Mutating a nanobody against cytochrome c

The nanobody covered a patch of a gammaproteobacterial cytochrome c made up of a loop bearing a phenylalanine, adjoining stretches of helix and the end of the chain, with arginines and acidic residues among them. All structures and outcomes described here were predicted by a model, and none came from an experiment.

Target sequence: MKLKTILNPGWVVALGLAVSAFAGSAQAADPRAGAKFYNMHCASCHGTRGKPRMPGVPDFSRGEALFRADSDLIRSIESGQGVMPAFRGLLSTYEMLDVIAYLRTLR

Starting nanobody: EVQLVESGGGLVQPGGSLRLSCAASGRTDSIIELGWFRQAPGKGRELVASIATIDDDIYYPDSVEGRFTISRDNAKRMVYLQMNSLRAEDTAVYYCAAMAPSPRVAYSVYWGQGTQVTVSS

Modelled complex:
Amino acid sequence: MKLKTILNPGWVVALGLAVSAFAGSAQAADPRAGAKFYNMHCASCHGTRGKPRMPGVPDFSRGEALFRADSDLIRSIESGQGVMPAFRGLLSTYEMLDVIAYLRTLR
Amino acid sequence: EVQLVESGGGLVQPGGSLRLSCAASGRTDSIIELGWFRQAPGKGRELVASIATIDDDIYYPDSVEGRFTISRDNAKRMVYLQMNSLRAEDTAVYYCAAMAPSPRVAYSVYWGQGTQVTVSS
Repeated sequence: MKLKTILNPGWVVALGLAVSAFAGSAQAADPRAGAKFYNMHCASCHGTRGKPRMPGVPDFSRGEALFRADSDLIRSIESGQGVMPAFRGLLSTYEMLDVIAYLRTLR
Repeated sequence: EVQLVESGGGLVQPGGSLRLSCAASGRTDSIIELGWFRQAPGKGRELVASIATIDDDIYYPDSVEGRFTISRDNAKRMVYLQMNSLRAEDTAVYYCAAMAPSPRVAYSVYWGQGTQVTVSS
């Protein structure tokens, strides 16, 4: 998909139009960056590609715990839940959205 | 931008069956997951069935597996929940839900108004 190719960097404005050089654009969530953050911070408990190795941890490859709005998932990641640590201050909101975008590719 | 309307709730005896229907309208082409949730009095809302739109992969929690069946008719934009072997603990308001993009890139859950299911002898 053309949109996937540009999700990692900030939007590169085509220089053929001078007006586009001034456009600040909200970055779409980037599932490739999300995979990197997930593997760094989440995979030890949630498993590679979302398949956990211990009971009681949701299986993201089956969509467990993911039928929730992005805002609800961000709250869980920010504050932690049970044995899951809080990530407020460790990941930005944009990085959390990237992780969530990655999780939604695993089903 | 997605609207959902449930129907089919009612009063049923234990061991009975009931079929819920949900009509979806609006931007239904962007829905990535459809499901049914329920909320019993004094409890939080819980998922009871979901179906992914890309491959029709289905999930049920243990509490309803083997008794409830989710299905959909994409041409009619309908989602169904067949509930068999009903128990008193299945008494709840049942909500149809759809996960789809909001006007930006974030995903939101869209809810119907709910339909009451009461299982009582």

Residues are numbered sequentially along each chain, not by an antibody scheme. At the start, target Phe67 lay against binder Glu33, Phe37, Leu47, Ser50, Ala97, Met99 and Val109. Binder Glu33 and Asp57 formed salt bridges with target Arg107, while the backbone of binder Tyr107 hydrogen-bonded to target Asp70. Each step mutated the best design so far and was compared with it.

1. Asp55→Asn with Met99→Leu was predicted to boost binding greatly, and both mutations were carried forward. In CDR2, Asp55 had made no lasting contact, whereas Asn55 hydrogen-bonded to the backbone of target Arg107. In CDR3, Leu99 lay against target Phe67 and Arg104 as methionine had, and binder Tyr107 gained packing against target Asp70. An amide can donate a hydrogen bond where a carboxylate cannot, and leucine is less flexible than methionine, so either mutation could have helped.

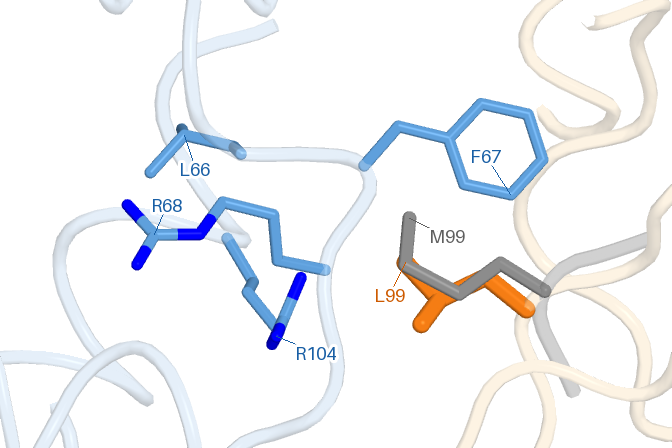
Met99→Leu beside target Leu66, Phe67, Arg68 and Arg104, with the old side chain gray, the new one orange and target residues blue. In every panel, a dashed line is a polar contact in that particular model; the text follows the consensus of the predictions, so the two can differ.

2. Glu33→Phe with Val105→Met scored far below the best design so far. Phe33, in CDR1, touched target Gly63 and Phe67 but could not form the salt bridge to target Arg107, which also lost contacts with binder Ala52, Asn55 and the Asp57 backbone. Binder position 105 had no steady partner before or after, so disruption around the arginine seemed the likelier cause.

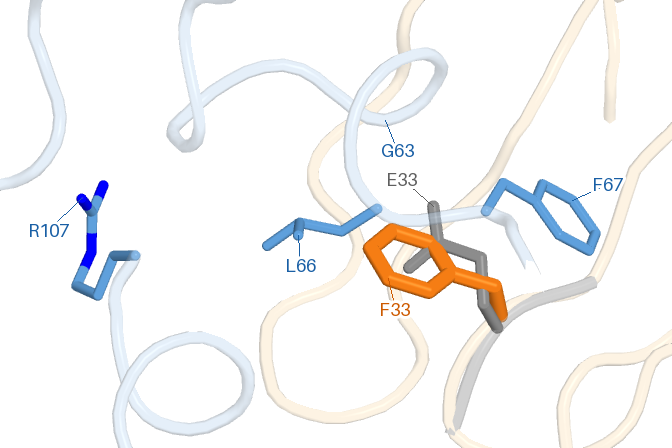
Glu33→Phe with target Gly63, Leu66, Phe67 and Arg107.

3. Asp57→Tyr and Ala98→Gln together were predicted to diminish binding. Asp57 had held target Arg107 through a salt bridge and a backbone hydrogen bond; Tyr57 instead packed against and hydrogen-bonded to target Arg62. Binder residue 98 only grazed target Phe67 in either form. The new contacts may have been a poor exchange for the charge pair.

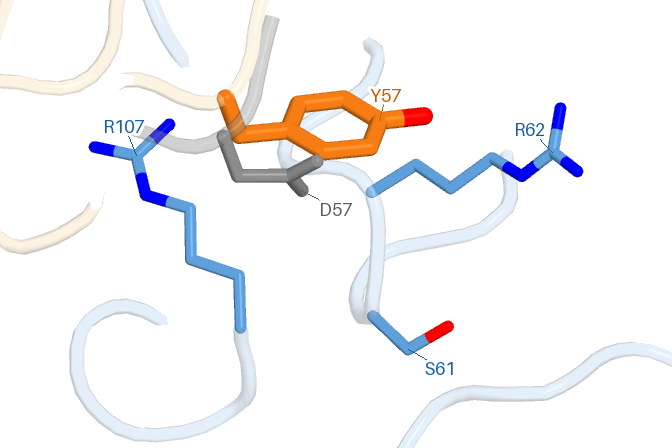
Asp57→Tyr with target Ser61, Arg62 and Arg107.

4. With Glu33→Pro and Leu99→Arg, the design scored far below the best so far. The model could not place it reliably, so its new contacts were unknown. Proline removed the acid that had paired with target Arg107, and arginine put a positive charge where leucine had met target Phe67 and Arg104. Either might have been damaging.

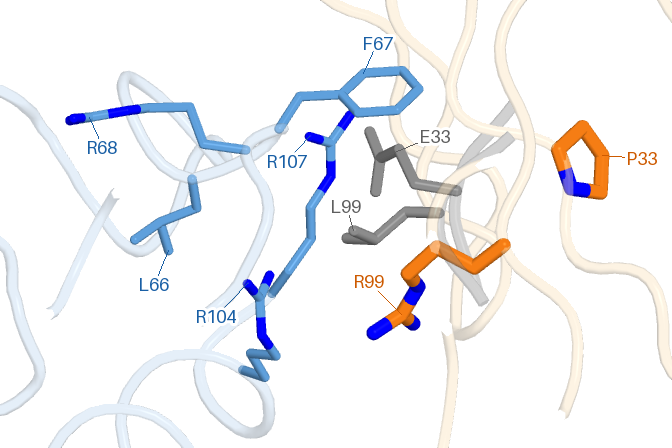
Leu99→Arg and Glu33→Pro, overlaid on the earlier pose, near target Phe67, Arg104 and Arg107.

5. Pairing Leu99→Arg with Tyr107→Ile was predicted to diminish binding sharply. Again no dependable complex emerged. Repulsion between binder Arg99 and target Arg104 would fit both this step and the previous one, although isoleucine also removed the ring that had rested against target Asp70 and Arg104.

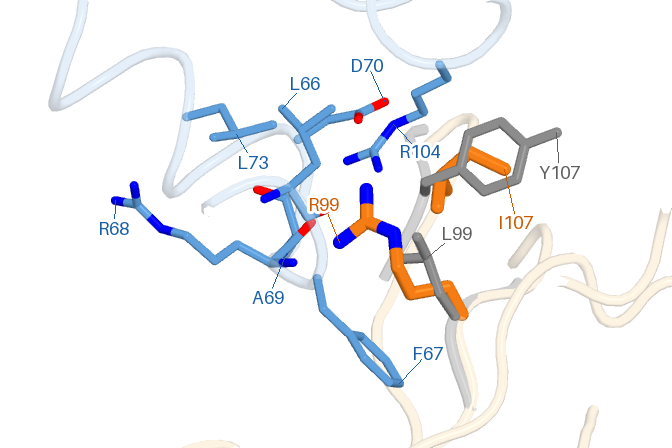
Leu99→Arg and Tyr107→Ile, overlaid on the earlier pose, near target Phe67, Asp70 and Arg104.

6. Gly35→Leu plus Ser50→Gln scored far below the best design so far. Both original residues were small and close to target Phe67, with Gly35 just brushing it and Ser50 packed against it. Larger side chains may have crowded the ring, but the variant's position on the target was too uncertain to show this.

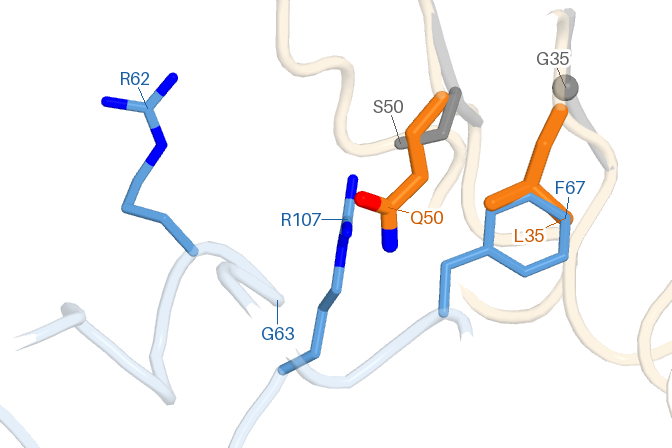
Ser50→Gln and Gly35→Leu, overlaid on the earlier pose, near target Arg62, Gly63, Phe67 and Arg107.

7. Ala52→Asn with Leu99→Pro greatly diminished predicted binding. Ala52 had touched target Arg107, and Leu99 target Phe67 and Arg104; the replacements could not be located with confidence. Proline restricts the backbone and lacks an amide hydrogen, so it may have distorted the start of CDR3, though a cost from asparagine could not be excluded.

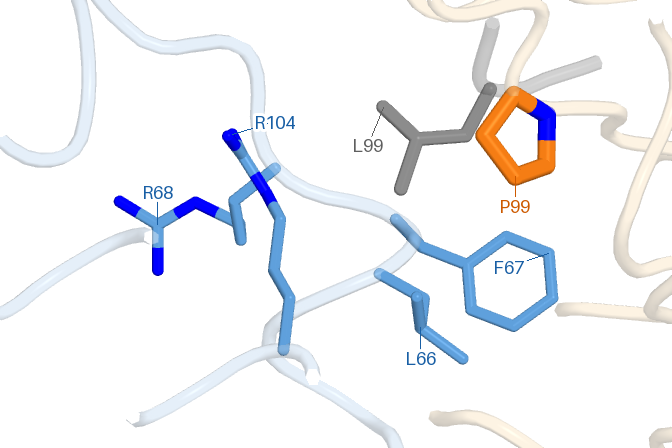
Leu99→Pro with target Leu66, Phe67, Arg68 and Arg104.

8. The variant carrying Glu33→Asp and Thr53→Leu scored below the best design so far. Asp33 kept both the contact with target Phe67 and the salt bridge to target Arg107, and binder residue 53 had no regular partner in either form. However, binder Asn55 lost its hydrogen bond, and binder Tyr107 its packing against target Asp70. The shorter acid, or the bulkier leucine in CDR2, may have shifted the fit.

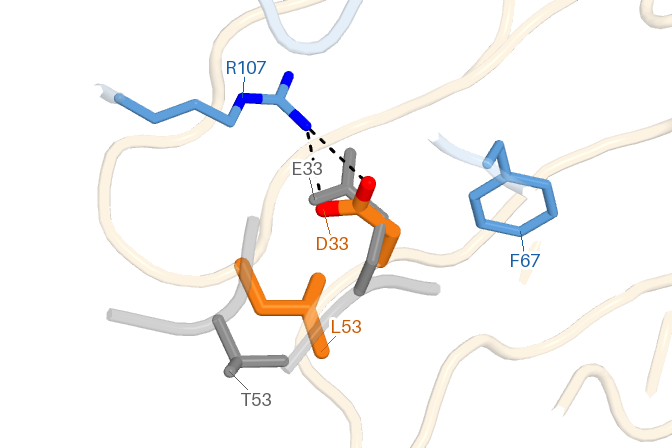
Glu33→Asp and Thr53→Leu with target Phe67 and Arg107.

9. Glu33→Val and Val109→Met were predicted to diminish binding severely. No trustworthy arrangement was found for the complex. Valine could not replace glutamate as a charged partner for target Arg107, and the longer methionine may have fitted poorly where Val109 had met target Phe67 and Arg68.

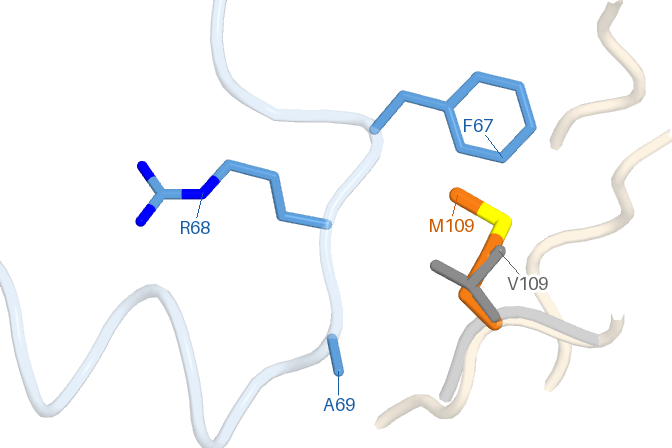
Val109→Met, overlaid on the earlier pose, near target Phe67, Arg68 and Ala69.

10. Ala97→Ile with Ala98→Val scored far below the best design so far. Binder Ala97 had sat against target Phe67, while Ala98 scarcely reached it. Two β-branched side chains might have narrowed the space for the ring or disturbed the base of CDR3, but the modelled complex was too doubtful to tell.

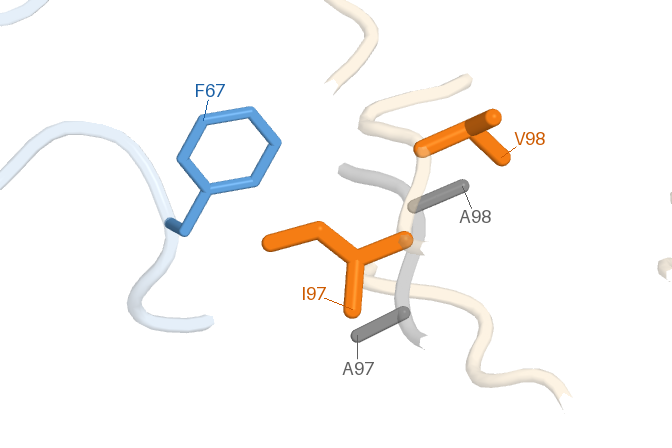
Ala97→Ile and Ala98→Val with target Phe67.

11. Predicted binding was greatly diminished by Ser50→Arg with Tyr107→Lys. Binder Arg50 still touched target Phe67 and added packing against target Gly63 and a hydrogen bond to the backbone of target Arg62, yet it brought a positive charge close to target Arg107. Binder Glu33 gained packing against that arginine, and binder Lys107 retained tyrosine's contacts with target Asp70 and Arg104. Placing cations beside target arginines probably outweighed the added contacts.

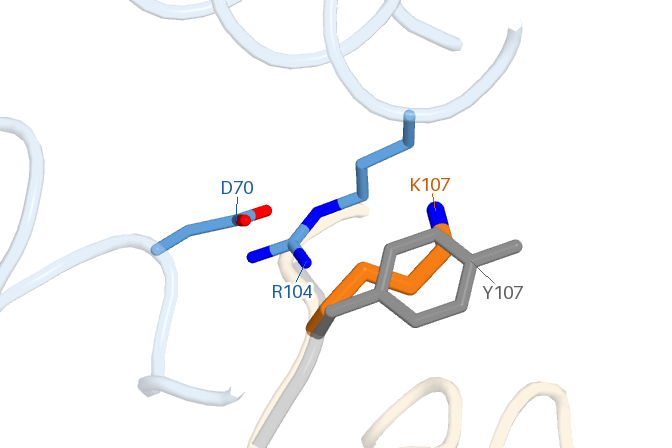
Tyr107→Lys with target Asp70 and Arg104.

12. Val105→Gly with Ala106→Leu scored above the best design so far, and both were carried forward. Ala106 had touched target Asp70, whereas Leu106 reached target Leu97, on a helix, making a hydrophobic pair. Binder Gly105, like valine, made no persistent contact. Burying the leucines was a plausible source of the gain, although glycine's flexibility may also have helped CDR3 settle.

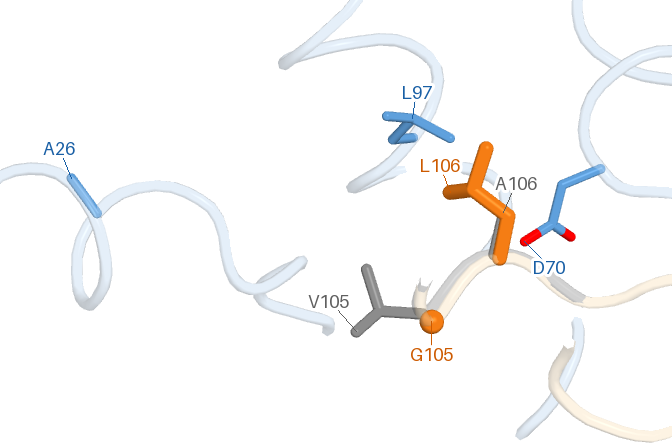
Ala106→Leu and Val105→Gly with target Ala26, Asp70 and Leu97.

13. Glu33→Pro combined with Tyr107→Leu was predicted to diminish binding steeply. As in step 4, a design containing Pro33 could not be placed with any certainty. Losing the salt bridge to target Arg107 was a likely common factor, but removing the aromatic ring beside target Asp70 and Arg104 may have added to the cost.

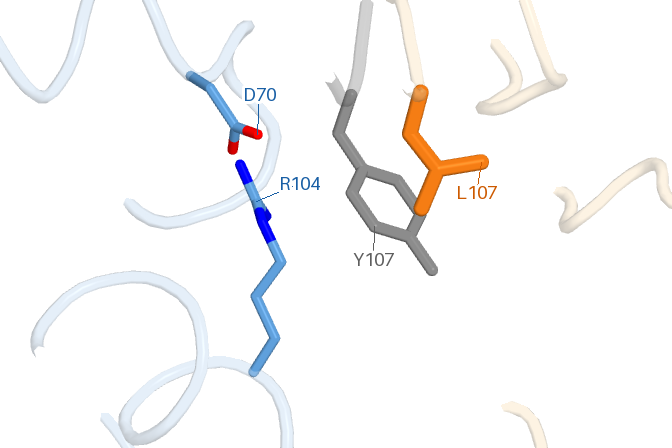
Tyr107→Leu, overlaid on the earlier pose, near target Asp70 and Arg104.

14. With Gly35→Val and Ala97→Arg, the nanobody scored far below the best design so far. Its contacts remained unresolved. Both mutations enlarged small residues next to target Phe67, and one added charge to a nonpolar site, in keeping with the crowding suspected in steps 6 and 10.

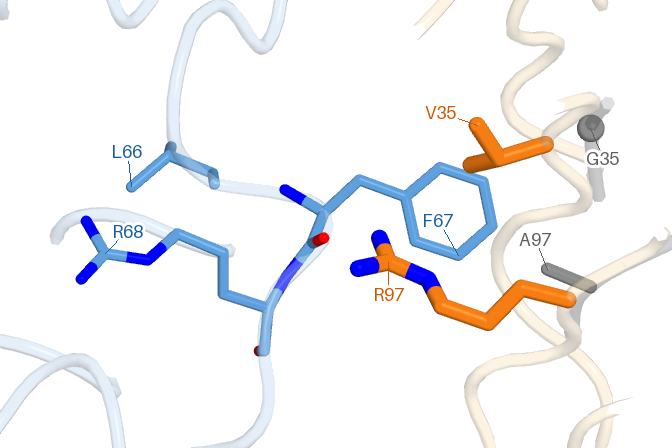
Ala97→Arg and Gly35→Val, overlaid on the earlier pose, near target Leu66, Phe67 and Arg68.

15. Ser50→Ile and Leu99→Tyr strongly diminished predicted binding. Ser50 and Leu99 had both flanked target Phe67, and the variant had no clear docking position. Isoleucine and tyrosine are ordinarily good neighbours for an aromatic ring, which suggested that size and shape mattered here as well as hydrophobicity.

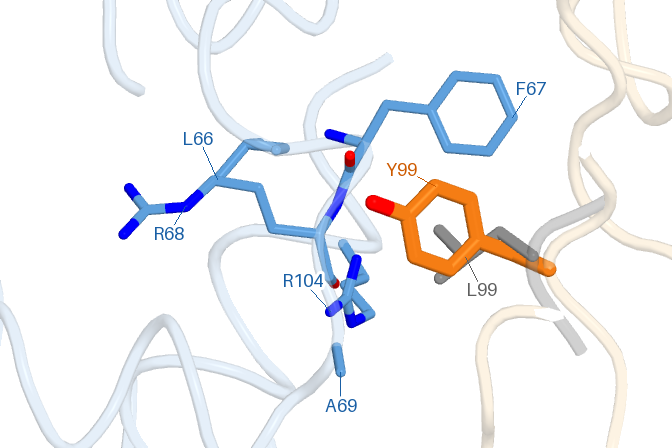
Leu99→Tyr, overlaid on the earlier pose, near target Phe67, Arg68 and Arg104.

16. Ile58→Val with Ala97→Arg scored far below the best design so far. Ile58 had hydrogen-bonded to target Arg62 through its backbone, which valine could in principle also do. Without a reliable structure, suspicion fell mainly on binder Arg97, shared with step 14, which replaced a methyl group beside target Phe67 with a long, charged chain.

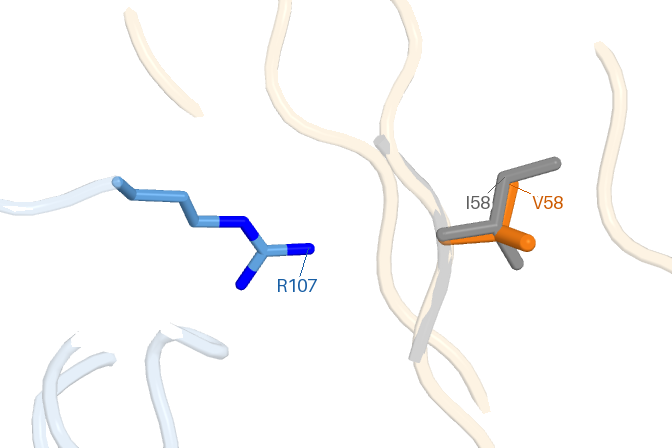
Ile58→Val, overlaid on the earlier pose, near target Arg107.

17. Leu106→Glu plus Tyr107→Asp was predicted to diminish binding. Glu106 gave up target Leu97 and lay against target Asp70. Binder Asp107 kept the backbone hydrogen bonds and packing of tyrosine and gained a salt bridge to target Arg104, but its charge also sat near target Asp70. Repulsion between acids and the lost hydrophobic contact probably cost more than the bridge returned.

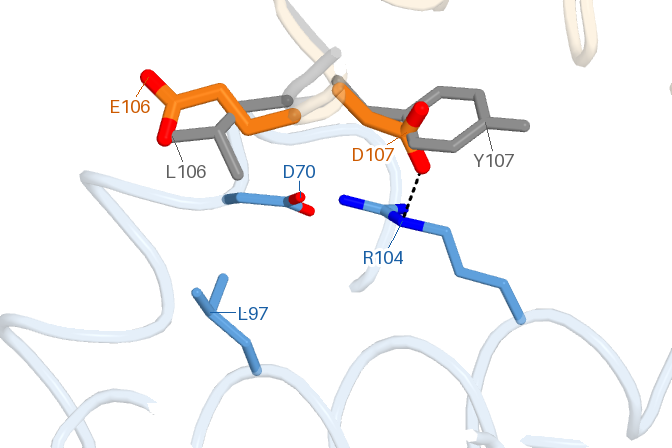
Tyr107→Asp and Leu106→Glu with target Asp70, Leu97 and Arg104.

18. Leu99→Gln with Ser108→Trp scored far below the best design so far. Glutamine put a polar group where leucine had met target Phe67 and Arg104, and tryptophan added bulk where serine had only skimmed target Ala69. The binding geometry was uncertain, and either mutation could have been responsible.

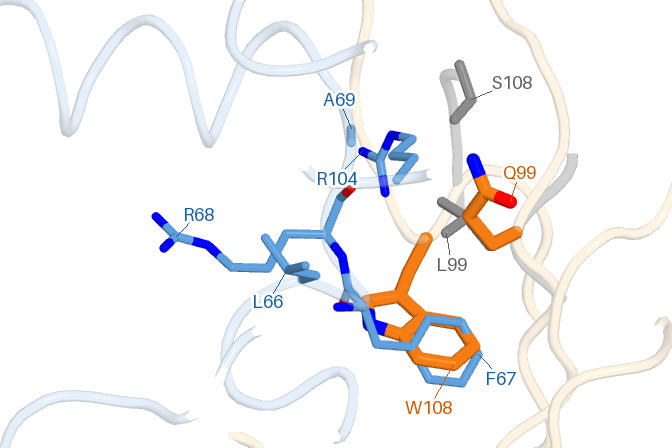
Leu99→Gln and Ser108→Trp, overlaid on the earlier pose, near target Phe67, Ala69 and Arg104.

The best design overall came from step 12 and carried Asp55→Asn, Met99→Leu, Val105→Gly and Ala106→Leu. It scored far above the starting nanobody, and its interface was predicted with confidence.

Final nanobody: EVQLVESGGGLVQPGGSLRLSCAASGRTDSIIELGWFRQAPGKGRELVASIATINDDIYYPDSVEGRFTISRDNAKRMVYLQMNSLRAEDTAVYYCAALAPSPRGLYSVYWGQGTQVTVSS

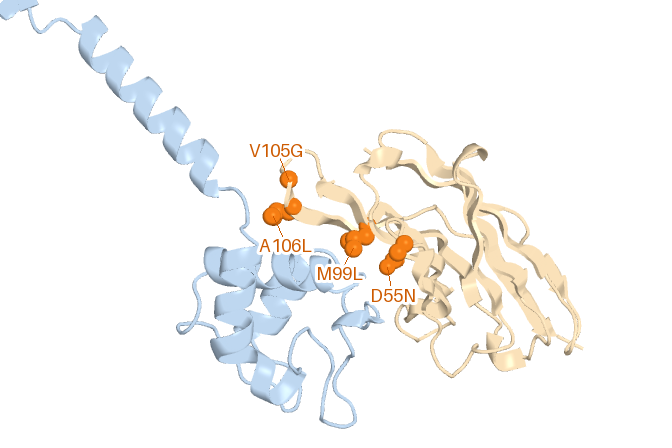
The whole final complex, with the target pale blue, the binder pale orange and side chains that differ from the start as orange spheres.

Because mutations always came in pairs, the preferences of single positions remained inferences. The predictions favored a close-fitting, largely nonpolar pocket for target Phe67, lined by binder Phe37, Leu47, Leu99 and Val109, with small residues at 35, 50 and 97. Around target Arg107 they favored acids at binder positions 33 and 57, with glutamate at 33, and a neutral hydrogen-bonding amide at 55. In CDR3 they favored Tyr107, with its backbone bonded to target Asp70, and a hydrophobic Leu106, preceded by glycine, reaching target Leu97. They disfavored extra bulk or charge in the pocket, proline or polar residues at binder position 99, loss of either salt bridge to target Arg107, and like charges placed beside the target's arginines or its Asp70.